Student: The target is a DUF5615 family PIN-like protein from Actinomycetota.

Target sequence: MRLLLDANLSPRVAESLRDAGFDAVHVSDLDLLTASDDEIFDRAAEDGLVVVTADSDFGALLTMRRTKSPSVVHLRHVAELVAEVHTDLLVANLPQIAENLNRGAIVSLSPTRLAIRDLPIG

Starting binder: SYIEVPNFGFQMKLLLKELKKQGVSKKEQKKIIKEFAKKLKKYAIREGYSTIPLSDENVEKFIAVPILN

The two are predicted to dock like this:
Amino acid sequence: MRLLLDANLSPRVAESLRDAGFDAVHVSDLDLLTASDDEIFDRAAEDGLVVVTADSDFGALLTMRRTKSPSVVHLRHVAELVAEVHTDLLVANLPQIAENLNRGAIVSLSPTRLAIRDLPIG
Amino acid sequence: SYIEVPNFGFQMKLLLKELKKQGVSKKEQKKIIKEFAKKLKKYAIREGYSTIPLSDENVEKFIAVPILN
Repeated sequence: MRLLLDANLSPRVAESLRDAGFDAVHVSDLDLLTASDDEIFDRAAEDGLVVVTADSDFGALLTMRRTKSPSVVHLRHVAELVAEVHTDLLVANLPQIAENLNRGAIVSLSPTRLAIRDLPIG
Repeated sequence: SYIEVPNFGFQMKLLLKELKKQGVSKKEQKKIIKEFAKKLKKYAIREGYSTIPLSDENVEKFIAVPILN
């Protein structure tokens, strides 16, 4: 499972995830910082990447396109939280949701809630 | 399918950070984790979730303490 962190998350989160033993890259690592959400979506589907994002744009793309990939991890209610908390949320939850993400899912994570929806959605 | 639960995994991580900060022994930390895992299993059964594994192995796996030293 390889994670692709969107621009709305700090590159430090990707670095911290790698230090914790996860296969993670940031859009800046792939020269995708200026890419559209559609381009990032398509690249993630082609390369089998799981998109990690702090906004709803990729969930909206999944709904509109009704695809089985890419899987998405949507961090919710984290706008005022620091990169360490984003990392902790991911580290605490990725092992238990990895099988769902491998099959095709959108997962919503907040400090208080975990929601899983199998793809396709819509 | 759809499933929604409290974020017990993150809440466990916060608890472990606080226990380590207070100097609670690793042995006592492990006991607390096991009791929390039992509560998670009870909660999952009570709520009828079918898309998240409910086995003790999966719960313990997600909340096992990364303990060394």

Tutor: The structures and every change in binding here are computed, not measured.

Student: Does Gly9→Asn in the binder tend to improve or spoil binding?

Tutor: It is predicted to improve it. Gly9, in the first helix, only grazes the target's Ala92. Asparagine rests against that residue and hydrogen-bonds to its backbone and to Gln96, so the gain probably comes from an amide reaching partners that glycine cannot. This mutant becomes the working design.

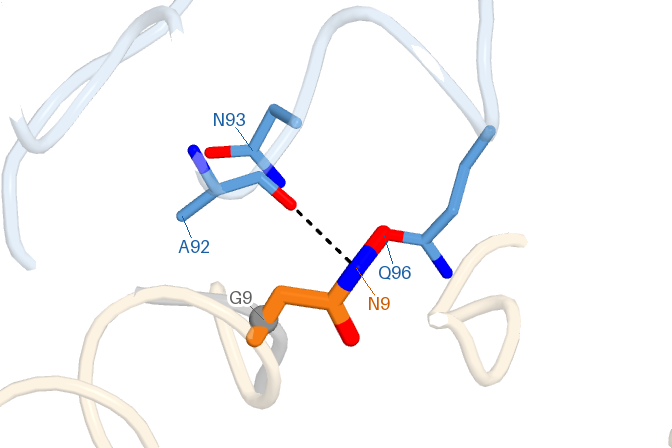
Gly9→Asn beside the target's Ala92, Asn93 and Gln96, with the old side chain gray, the new one orange and target residues blue. Here and below, any dashes link polar atoms that lie close in one sampled model; the text counts only contacts that most of the models share.

Student: Suppose I say Ile3→Asn would impair recognition of the target. True?

Tutor: True, the prediction is weaker recognition, so Ile3 stays. It sits in the binder's strand, pairing backbone to backbone with the target's Ile116, whereas the mutant has no reliable bound arrangement. Asparagine is less suited to strands and may undermine that pairing.

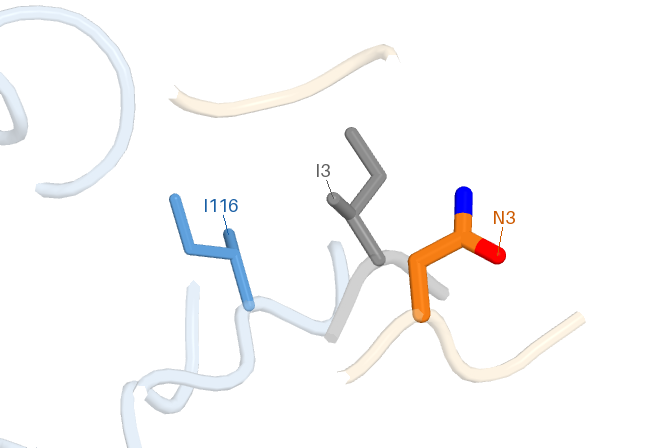
Ile3→Asn near the target's Ile116.

Student: Do Pro6→Asp and Lys17→Tyr together leave binding intact?

Tutor: No, they severely impair predicted binding, and both are dropped. Pro6, in the strand, only brushes the target, while Lys17, in the first helix, forms salt bridges with the target's Glu84 and Asp88. The mutant cannot be placed with confidence. Losing the positive charge could hurt, as could losing proline's rigidity.

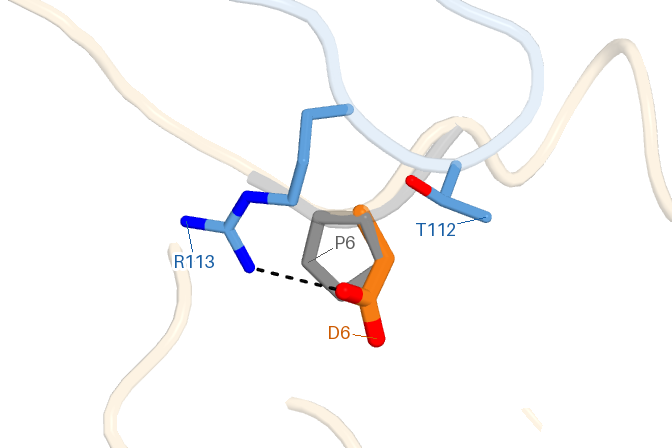
Pro6→Asp near the target's Thr112 and Arg113.

Student: Does the Asn7→Glu mutant bind less well than the working design?

Tutor: Yes, far less well in the model, so Asn7 remains. From the loop after the strand, it hydrogen-bonds to the target's Asn93 and to the backbone of Ser110 and Thr112. With glutamate, no dependable complex emerges. A longer, charged side chain that cannot donate hydrogen bonds probably fits this niche poorly.

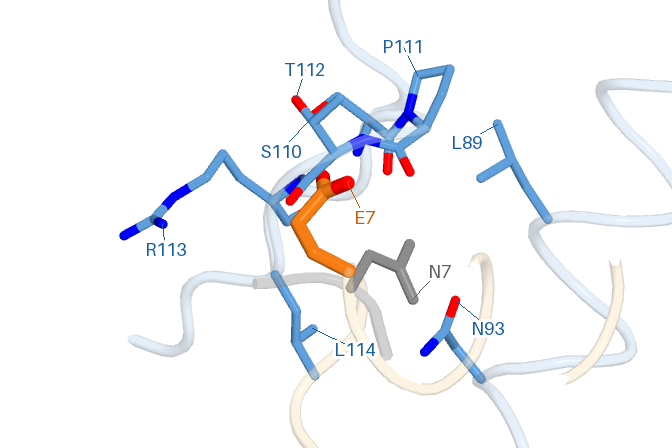
Asn7→Glu, laid onto the earlier complex, among the target's Asn93, Ser110, Thr112 and their neighbors.

Student: If we introduce Asn58→Met, should we expect the binder to improve?

Tutor: Yes, expect a large improvement. Asn58, in the third helix, has no lasting contact with the target. Met58 lies against the target's Gln96 and hydrogen-bonds to it through its backbone, and the binder's Pro53 gains a backbone bond there too. The flexible, nonpolar side chain may help seat this region. Met58 joins the working design.

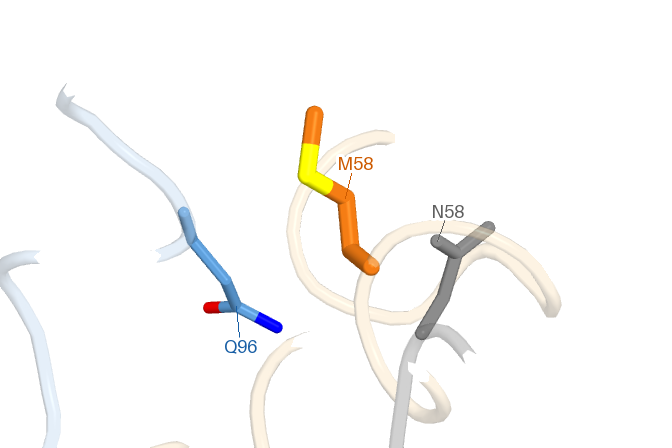
Asn58→Met near the target's Gln96, with the old binder laid onto the new complex.

Student: Is Lys13→Tyr with Pro53→Met a neutral change for binding?

Tutor: No, it is predicted to be beneficial, and both are kept. In the first helix, Tyr13 retains lysine's contacts with the target's Asp88 and Ala92, reaches Val91 and hydrogen-bonds to Asp88. In a loop, Met53 preserves the backbone bond to the target's Gln96 and adds contact with Leu114. Both cover more nonpolar surface, so either could be responsible.

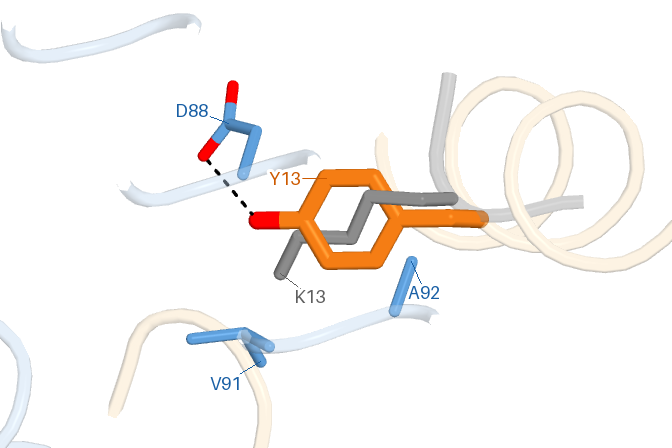
Lys13→Tyr beside the target's Asp88, Val91 and Ala92.

Student: Does Pro66→His tend to help or harm binding?

Tutor: It helps greatly, by prediction, and is carried forward. Pro66, in the third helix, makes no consistent contact, whereas histidine leans on the target's Val91. The binder's Lys61 trades a salt bridge with the target's Glu99 for a hydrogen bond to the Pro95 backbone, and Tyr13 loses its bond to Asp88. Removing proline may also let the helix settle more favorably.

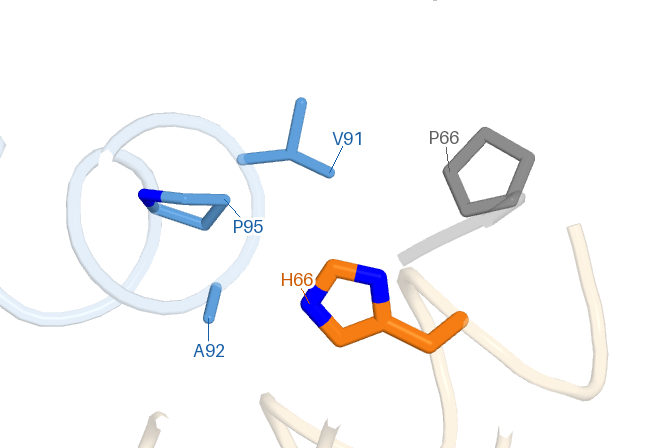
Pro66→His near the target's Val91, Ala92 and Pro95, with the old binder laid onto the new complex.

Student: Would it be true that Met58→Asn with His66→Val impairs recognition?

Tutor: True, predicted recognition falls sharply, so Met58 and His66 stay. Asn58 keeps the same kinds of contact with the target's Gln96, but Val66 hardly reaches Val91, and the binder's Lys61 loses its bond to Pro95. Reversing the earlier methionine gain plausibly contributes, though the shorter valine may share the blame.

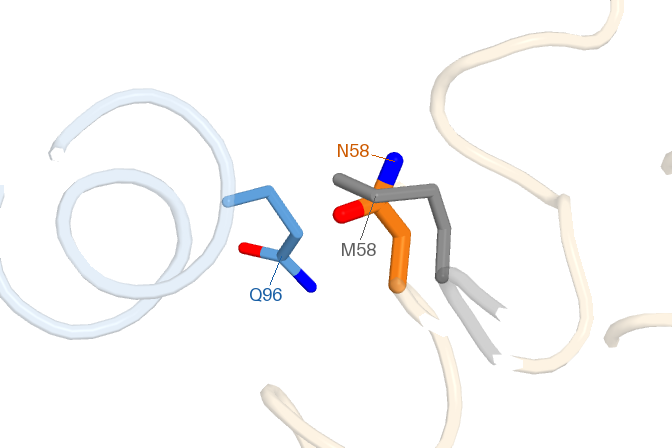
Met58→Asn beside the target's Gln96.

Student: Does binding survive Ile3→Glu with Phe10→Gln intact?

Tutor: No, it is heavily impaired in the model, and neither is kept. The backbone pairing with the target's Ile116 shifts from binder position 3 to Tyr2. In the first helix, Phe10 rests on the target's Asp88, Leu89 and Pro111; glutamine keeps the last two and hydrogen-bonds to Asn93. That bond may be poor compensation for a disturbed strand and a missing aromatic ring.

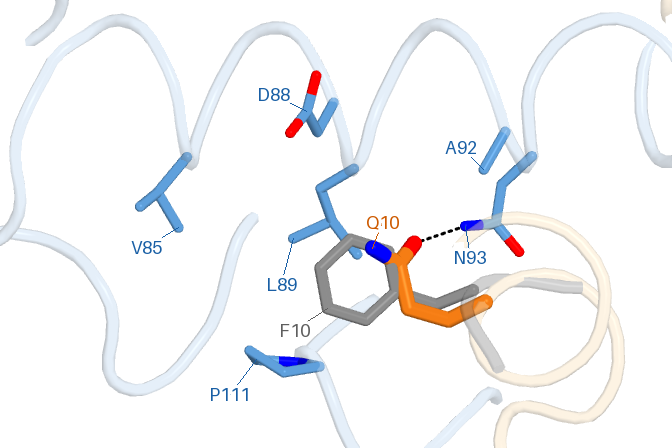
Phe10→Gln among the target's Asp88, Leu89, Asn93, Pro111 and their neighbors.

Student: Does a mutant with Asn7→His and His66→Phe bind less well than the working design?

Tutor: Yes, it is predicted to bind much less well and is set aside. Yet His7 keeps asparagine's hydrogen bonds and touches more of the target, including Leu109 and Leu114, while Phe66 extends from Val91 to Ala92 and Pro95. The binder's Asn9 and Met53 lose some packing, but the contacts do not readily explain so large a decline.

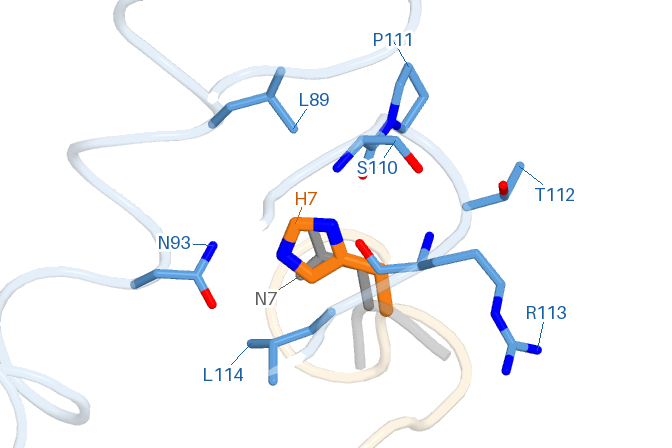
Asn7→His among the target's Asn93, Ser110, Thr112, Leu114 and their neighbors.

Student: Should we expect an improvement from Tyr2→His?

Tutor: No, expect no meaningful change, so Tyr2 stays. At the start of the strand, tyrosine lies across the target's Ala115 and Arg117. Histidine retains only Arg117, suggesting that the Ala115 contact is dispensable.

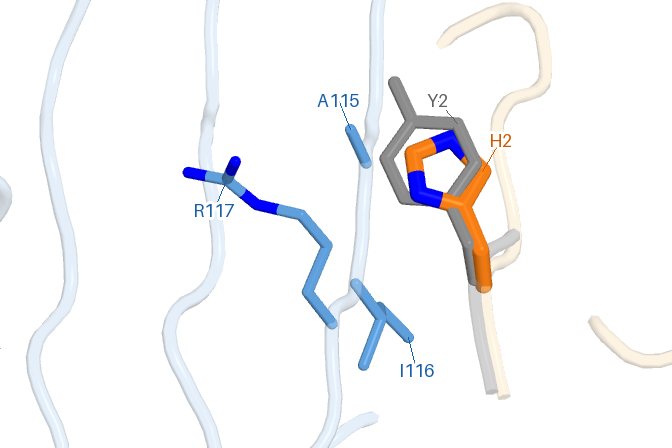
Tyr2→His beside the target's Ala115, Ile116 and Arg117.

Student: Is Glu4→Ile neutral as far as binding goes?

Tutor: Yes, neutral by prediction, and Glu4 is retained. This strand residue touches the target's Ala115 and forms a salt bridge with Arg113, while isoleucine merely skims them. Perhaps the bridge is worth little, or isoleucine's liking for strands offsets its loss.

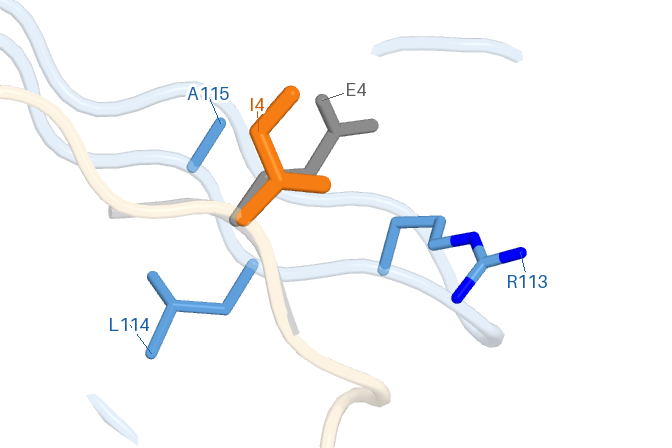
Glu4→Ile beside the target's Arg113, Leu114 and Ala115.

Student: Does Ile3→Val tend to improve binding or spoil it?

Tutor: It seems to do neither in the model, so Ile3 remains. Valine preserves the backbone pairing with the target's Ile116. Like isoleucine, it branches close to the backbone and favors strands, which may be why it is tolerated where asparagine is not.

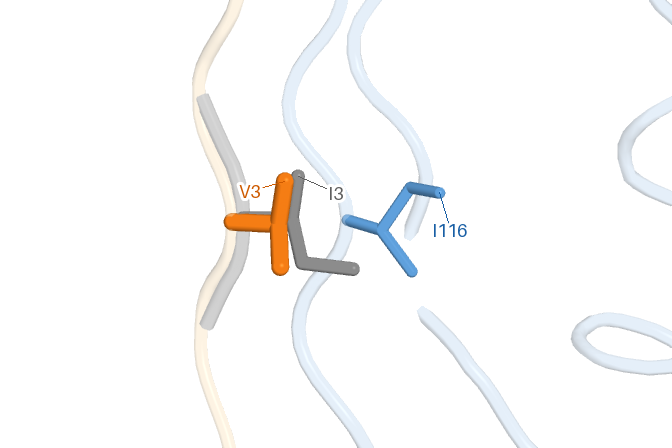
Ile3→Val near the target's Ile116.

Student: Lys61→Arg with Phe62→Ala would impair recognition. True?

Tutor: Not true; predicted recognition holds steady, and the working design is unchanged. In the third helix, Arg61 keeps lysine's bond to the target's Pro95 backbone, lies against Pro95 and Gln96, and forms a salt bridge with Glu99. Position 62 makes only glancing contact before or after. Both replacements may matter little, or their effects may cancel.

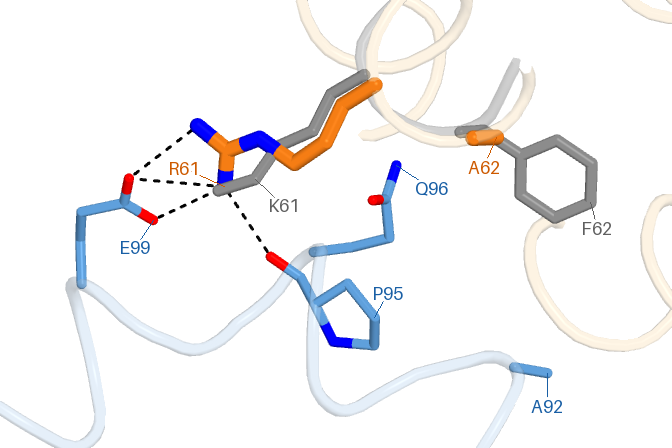
Lys61→Arg and Phe62→Ala near the target's Ala92, Pro95, Gln96 and Glu99.

Student: Does Tyr49→His leave binding intact?

Tutor: Yes, predicted binding is essentially untouched, and Tyr49 stays. Either ring at this loop position only grazes the target's Arg113, so there seems little to gain or lose.

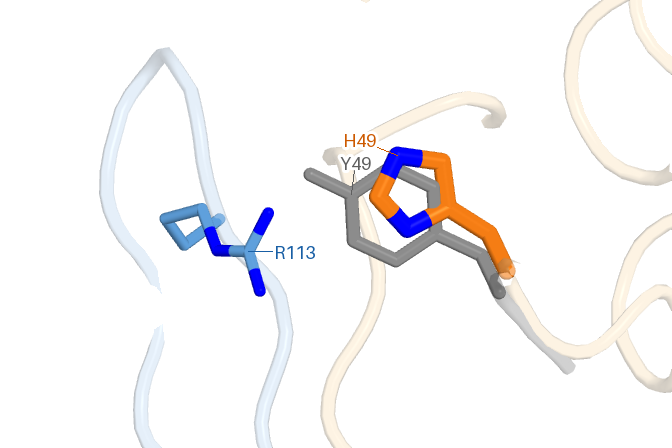
Tyr49→His near the target's Arg113.

Student: Does the Pro6→Tyr mutant bind less well than the working design?

Tutor: Yes, far less well according to the prediction, so Pro6 stays. Tyrosine presses against the target's Thr112, which proline only brushes, but the binder's Glu4 loses its packing against Arg113, and Asn9 against Asn93. Proline may shape the backbone leading into Asn7, which would also fit the decline in the mutant carrying Asp6.

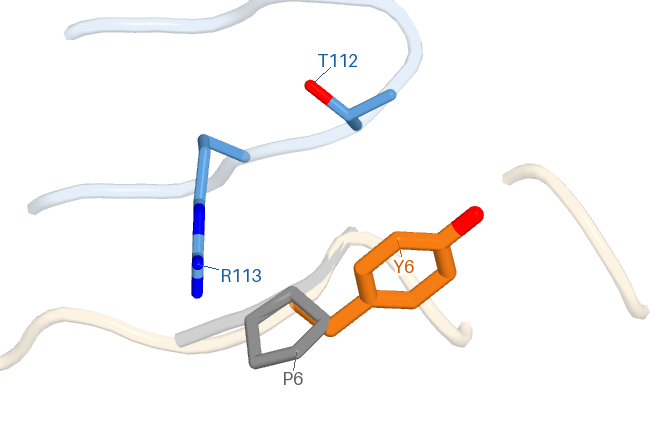
Pro6→Tyr beside the target's Thr112 and Arg113.

Student: If we introduce Tyr2→Glu and Tyr49→Phe, should the binder improve?

Tutor: No, expect about the same binding; neither is adopted. Glu2 gives up the target's Ala115 and rests on Arg117, with no salt bridge appearing despite the opposite charges. Phe49 scarcely meets Arg113, just like tyrosine. Both positions again look tolerant.

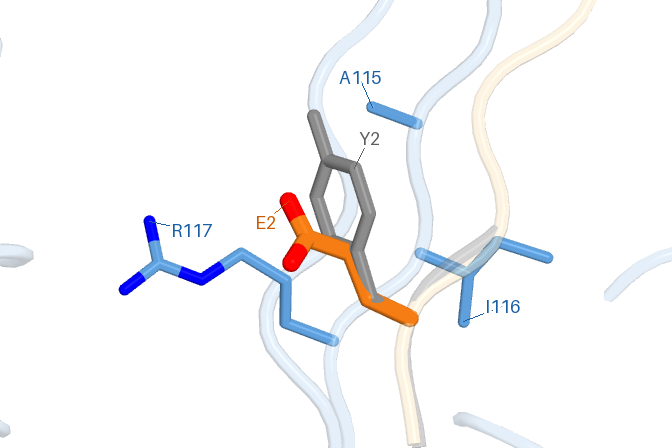
Tyr2→Glu beside the target's Ala115, Ile116 and Arg117.

Student: Is Lys61→Ile a neutral change?

Tutor: No, it is predicted to be detrimental, so Lys61 stays. Isoleucine touches the target's Pro95 but its side chain cannot hydrogen-bond to that backbone. The binder's Asn9 and Met58 also lose their bonds to Asn93 and Gln96. Since the arginine mutant keeps the Pro95 bond and holds steady, a long hydrogen-bond donor seems useful here.

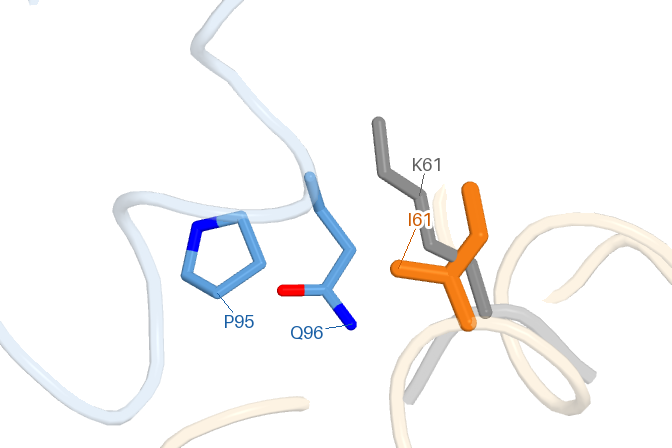
Lys61→Ile beside the target's Pro95 and Gln96.

Student: Which design comes out best overall?

Tutor: The one carrying Gly9→Asn, Lys13→Tyr, Pro53→Met, Asn58→Met and Pro66→His. Its interface is modelled with confidence, and it is predicted to bind far better than the starting binder.

Final sequence: SYIEVPNFNFQMYLLLKELKKQGVSKKEQKKIIKEFAKKLKKYAIREGYSTIMLSDEMVEKFIAVHILN

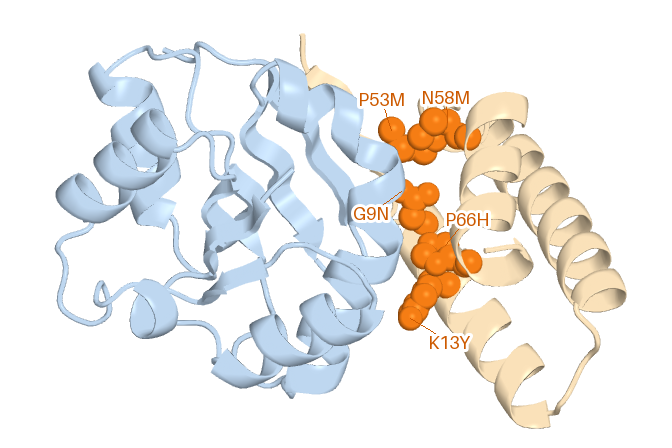
The whole final complex, with the target pale blue, the binder pale orange and side chains that differ from the start as orange spheres.

Student: What does this target want from a binder?

Tutor: The predictions favor a strand pairing backbone to backbone with the target's Leu114, Ile116 and Asp118. In the binder, that goes with a strand-friendly isoleucine or valine at 3, followed by Val5, the rigid Pro6 and a compact, neutral Asn7 bonding to the target's Asn93, Ser110 and Thr112.

Along the target's helices, they favor an amide at binder position 9 near Asn93 and Gln96, methionine at 58 against Gln96, a long donor at 61 for the Pro95 backbone, and histidine at 66 against Val91. The best design also has aromatic rings at 10 and 13, lysine at 17 facing the acidic Glu84 and Asp88, and methionine at 53 on Leu114, although these are only ever changed in pairs.

Binder positions 2, 4 and 49 tolerate the replacements tried. The predictions argue against asparagine at 3, tyrosine at 6, glutamate at 7 and isoleucine at 61, and against assuming that more contacts mean better binding.